The target was a eukaryotic protein containing a RanBP2-type domain, and the binder was an 82-residue minibinder.

Target sequence: MAKDWICEECEQDNAADEVECVACEAPRPAGSSASRFTGYKIARVVSVEAIPKTKLRAVKVQVDVDGSEELTIVTNARVDDGETRYIVVATVGSIVSIDGEDVEVKKATVGGRKSEGMVCDSPMLGWKGGAAGAAVFLPSTYTVGDEPPATRP

Starting binder sequence: NEITIDQGGVRTVFEEVKNFEEMDRALHYYLAAQSLLNSPITRLIAYIRYVEDGKIYKLTIDIRKLSDDEYVIDVVFEVEPQ

The site comprised an exposed strand edge at target K107 to G111, the K53 to L56 loop, and a neighboring surface including N76, R78, M118, D121, M124 and G133. The binder's fifth strand paired with that edge, while its first two helices covered the adjacent surface. All structures and changes in binding came from computational modelling and scoring of interfaces, not from measurement. Each mutant was built from, and compared with, the best design so far, called the template.

## Mutant 1: positions 27 and 28

The replacements L27->N and H28->Y together scored far below the starting template. In the first helix, binder L27 had rested against target K55, and binder H28 had hydrogen bonded to target N76 and D121. The mutant could not be placed reliably on the target, and neither replacement could be singled out as the cause.

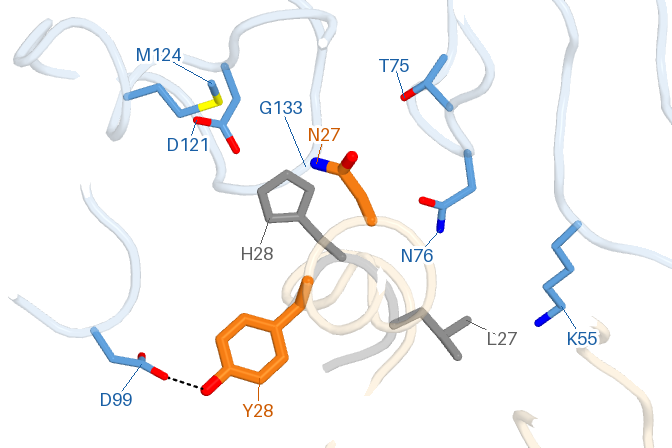
L27->N and H28->Y near target K55, N76 and D121, with old side chains in gray, new ones in orange and target residues in blue. Throughout, dashed lines are the polar contacts of just the one model drawn; the text follows the consensus of the predictions, so the two can differ.

## Mutant 2: positions 34 and 35

Q34->E with S35->T came out behind in the prediction. From the second helix, binder Q34 had lain against target V105 and M118 and hydrogen bonded to the K106 backbone, while binder S35 only grazed target V103. Neither new residue held a steady contact, and binder L37 lost touch with target K106.

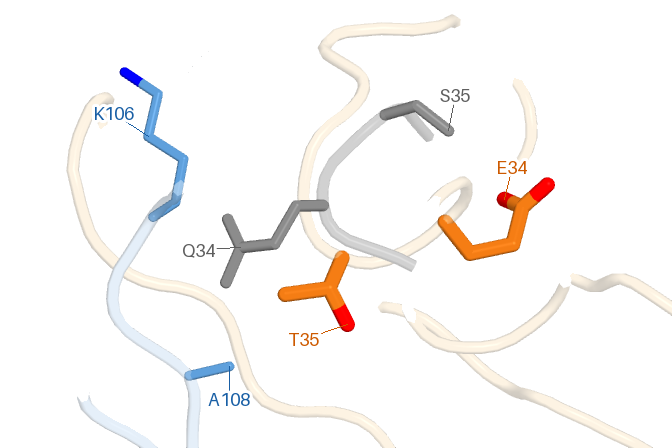
Q34->E and S35->T near target K106 and A108, with the old binder laid onto the new pose.

## Mutant 3: positions 71 and 72

The pair Y71->H and V72->R was strongly disfavored by the calculation. In the pairing strand, binder Y71 had packed against target K106 and formed backbone hydrogen bonds with K107 and T109; binder V72 scarcely reached target T109. No dependable binding mode emerged. An arginine beside this lysine-rich edge may have been repelled, although it was not tested alone.

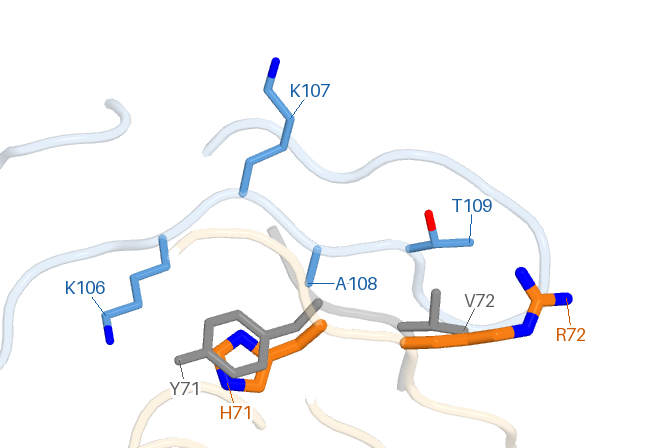
Y71->H and V72->R beside target K106 to T109.

## Mutant 4: positions 25 and 77

With R25->Y and F77->T, the design was far inferior by the score. Binder R25, in the first helix, had contacted target A132. Binder F77, in the pairing strand, had bonded to the backbone of target K53 and covered T54 and K55. Threonine offers much less packing surface than phenylalanine, but the mutant's placement was too uncertain to confirm that explanation.

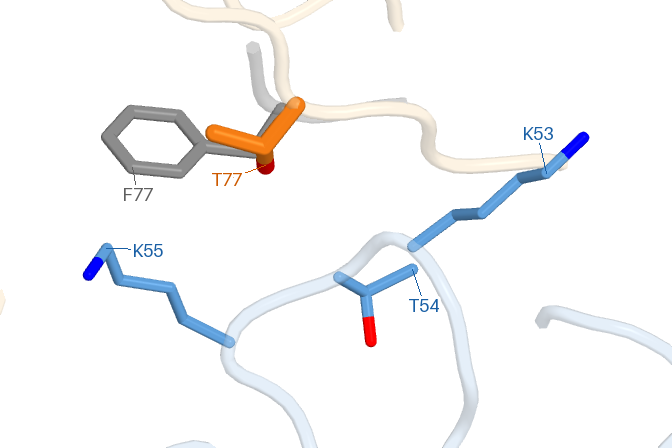
F77->T beside target K53, T54 and K55.

## Mutant 5: positions 31 and 71

Combining L31->Y and Y71->D left the mutant far behind in the prediction, with no reliable pose. Binder L31, in the first helix, had nestled against target L56 and N76. Tyrosine may have crowded that spot, or aspartate may have been a poor substitute for the ring lying on target K106.

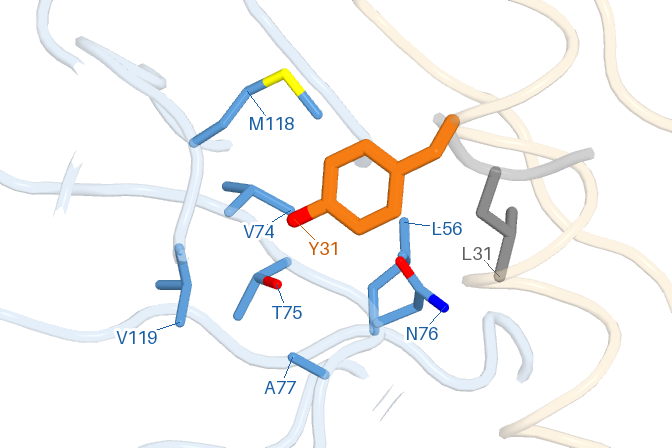
L31->Y near target L56, N76 and M118, with the mutant laid onto the template's pose.

## Mutant 6: position 34

On its own, Q34->E scored below the template. The glutamate still touched target M118 and reached V103, but it lost V105 and the hydrogen bond to the K106 backbone. Binder I73 also slipped off target A108. Unlike glutamine, charged glutamate cannot donate a hydrogen bond to a backbone carbonyl, which plausibly contributed.

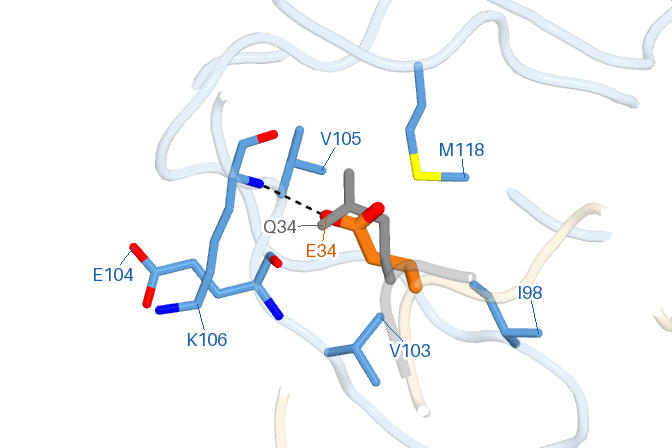
Q34->E among target V103, V105, K106 and M118.

## Mutant 7: positions 32 and 71

A32->M plus Y71->F scored about level with the template, which was retained. Binder A32, in a loop, had only skimmed target I98 and M118, whereas methionine packed against I98. Binder F71 preserved the strand pairing and the contact with target K106, suggesting that the tyrosine hydroxyl mattered little.

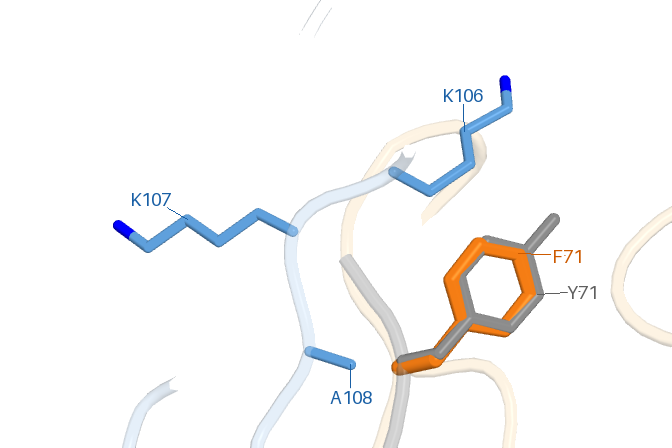
Y71->F beside target K106, K107 and A108.

## Mutant 8: positions 31 and 71

The mutant carrying L31->F and Y71->Q was inferior by the score. Binder F31 met target L56 and N76 as leucine had. Binder Q71 kept the backbone pairing but leaned on target A108 instead of K106. Elsewhere, binder Q34 lost target M118 and binder I73 lost target A108. The cost could not be assigned to either replacement.

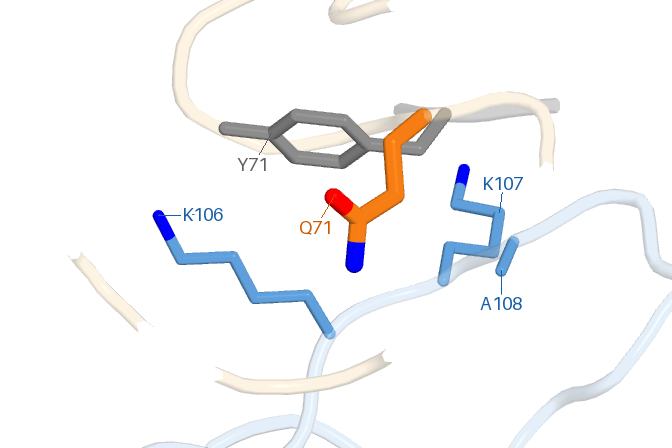
Y71->Q beside target K106, K107 and A108.

## Mutant 9: position 24

The single replacement D24->W scored far below the template. Binder D24, in the first helix, had formed a salt bridge with target R78, and the mutant had no trustworthy pose. Loss of the charge pair, the bulk of tryptophan, or both probably accounted for the drop.

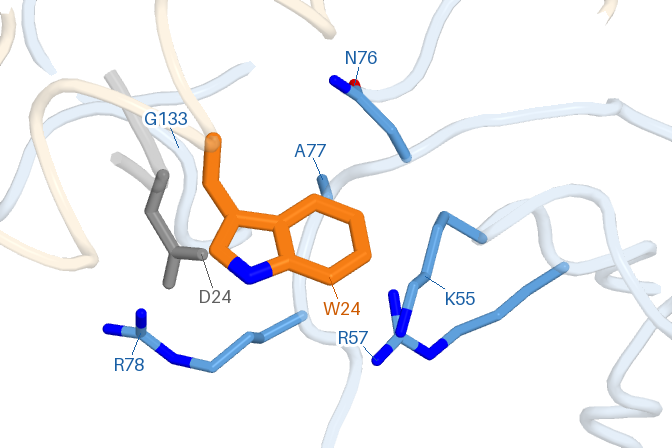
D24->W near target K55, N76 and R78.

## Mutant 10: positions 35 and 71

S35->Y together with Y71->E was heavily disfavored by the calculation. Binder Y35 merely brushed target V103 and A108. Binder E71 kept its backbone bond to target T109 but not to K107, and both it and binder L37 stopped packing against target K106. New contacts from binder D24 and L27 to target N76 evidently did not compensate.

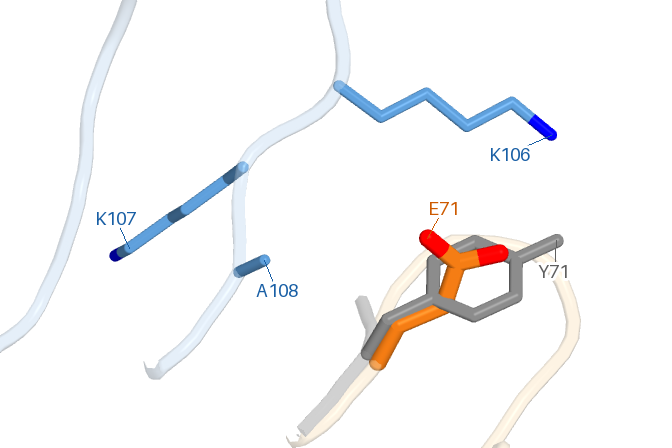
Y71->E beside target K106, K107 and A108.

## Mutant 11: position 31

L31->D came out roughly even in the prediction and was not carried forward. Aspartate gave up the packing against target L56 and N76 and made only glancing contact with V74 and V110. The binder shifted: its D24 and L27 engaged target N76, while its H28 left target G133 and its Q34 left target V105 and K106. These gains and losses may have cancelled.

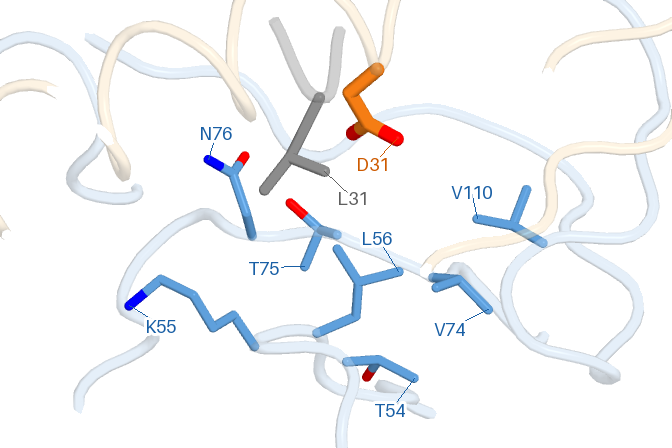
L31->D among target L56, V74, N76 and V110.

## Mutant 12: positions 28 and 34

H28->Y paired with Q34->A fell behind the template in the prediction. Binder Y28 lay against target M124 and G133 but lacked histidine's hydrogen bonds, and binder A34 made no lasting contact. The pose moved, adding contacts from other binder residues to target N76, K106 and T109. Shortening Q34 may have contributed, but the effects were not separated.

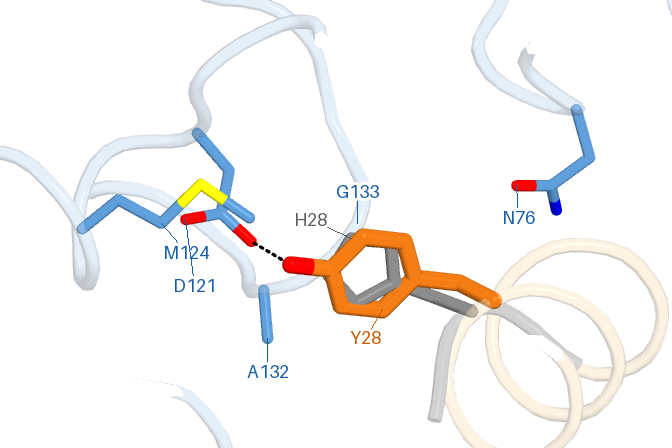
H28->Y near target N76, D121, M124 and G133.

## Mutant 13: positions 20 and 28

F20->E with H28->F scored above the template and became the new template. Binder position 20, in the first helix, remained at the fringe of target R78. Binder F28 exchanged histidine's hydrogen bonds for packing against target A77, D121 and M124, and kept G133. The helix also gained hydrogen bonds from the D24 backbone to target N76 and from Y29 to target D121, while binder F77 lost target T54. A nonpolar ring seemed to suit this recess, although E20 may also have helped through attraction to target R78.

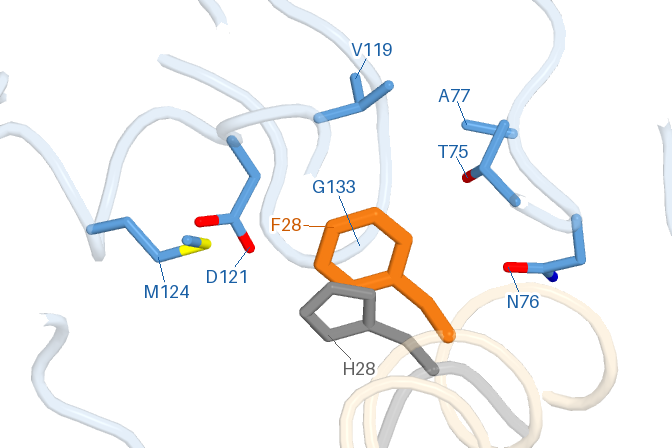
H28->F among target A77, D121, M124 and G133.

## Mutant 14: positions 28 and 68

Introducing F28->I and D68->S gave a design far inferior by the score. Binder I28 reached only target G133, and binder R25 and Y29 lost nearby contacts. Binder D68, in a loop, had made a backbone hydrogen bond to target K106, which serine did not maintain. Branched isoleucine probably filled the recess less well than a flat ring, though the loop change may have shared the cost.

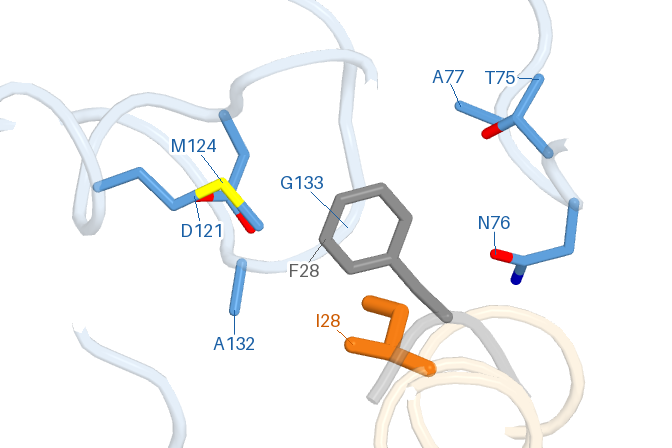
F28->I among target A77, D121, M124 and G133.

## Mutant 15: position 68

D68->E was neither favored nor disfavored by the calculation, so the template stood. The backbone hydrogen bond to target K106 gave way to a marginal contact. That bond therefore appeared dispensable, at least when the negative charge was kept.

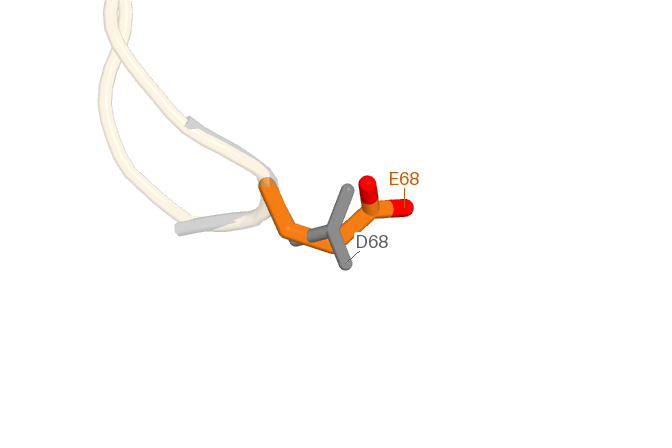
D68->E, with no target residue close enough to be drawn.

## Mutant 16: positions 29 and 71

Y29->M and Y71->V together scored on a par with the template and were not kept. Binder Y29 had bonded to target D121 and covered A132 and G133, whereas methionine only grazed target D99. Binder V71 retained the backbone pairing and packed against target A108 in place of K106. Valine's preference for strands, or a new contact between binder A32 and target I98, may have offset the losses.

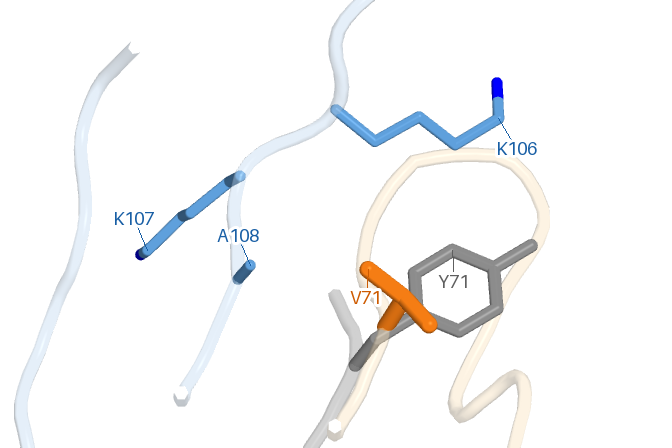
Y71->V beside target K106, K107 and A108.

## Mutant 17: positions 29 and 73

Y29->E combined with I73->S came out far behind in the prediction, without a credible pose. In the pairing strand, binder I73 had packed against target A108 and V110 and bonded to the backbone of T109 and G111. Serine may have been too small there, and glutamate may have been repelled by target D121.

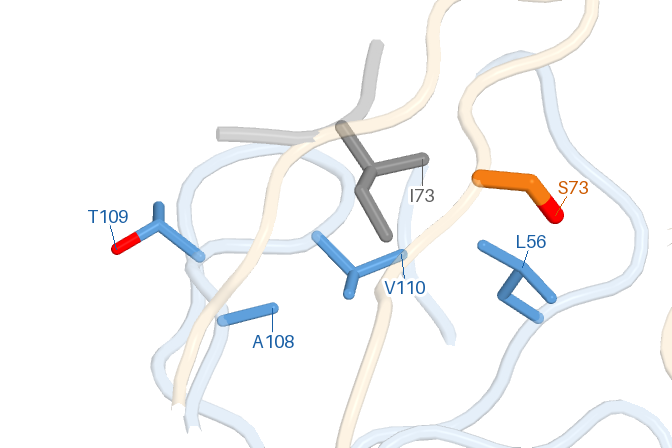
I73->S near target A108, T109 and V110, with the mutant laid onto the template's pose.

## Mutant 18: position 73

I73->Q was superior by the score and was carried forward. Glutamine kept the backbone bonds to target T109 and G111 and the packing against V110, but not A108, and binder L37 lost target K106. These contacts did not explain the gain.

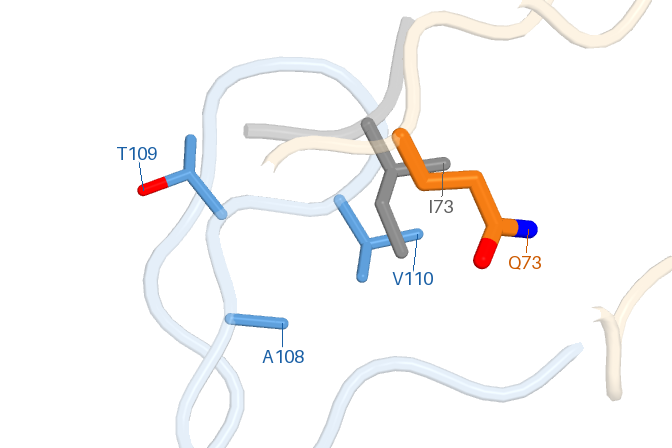
I73->Q beside target A108, T109 and V110.

## Final design and interface preferences

The best design was mutant 18, which carried F20->E, H28->F and I73->Q. It scored far above the start, and its interface was predicted with confidence.

Final binder sequence: NEITIDQGGVRTVFEEVKNEEEMDRALFYYLAAQSLLNSPITRLIAYIRYVEDGKIYKLTIDIRKLSDDEYVQDVVFEVEPQ

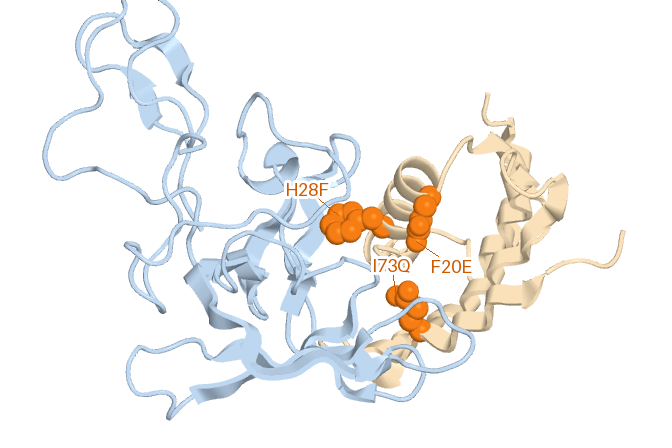
The final complex, with the target in pale blue, the binder in pale orange and the side chains that differ from the start as orange spheres.

The predictions favored a binder strand whose backbone paired with target K107, T109 and G111 through positions 71 and 73, and with target K53 through F77. Glutamine was preferred to isoleucine at binder position 73. Position 71 accommodated tyrosine, phenylalanine or valine, whereas mutants with histidine, glutamine or an acidic residue there all fell behind, although each carried a second replacement.

In the binder's helices, the favored arrangement placed acidic E20 and D24 in salt bridges with target R78, phenylalanine at position 28 against target A77, D121, M124 and G133, and neutral glutamine at position 34 against target M118. Binder positions 31 and 68 tolerated aspartate and glutamate, respectively. The calculations argued most directly against tryptophan at binder position 24 and glutamate at 34. Less certainly, because the evidence came from paired replacements, they also disfavored removing the rings at 28 and 77 or shrinking 73 to serine.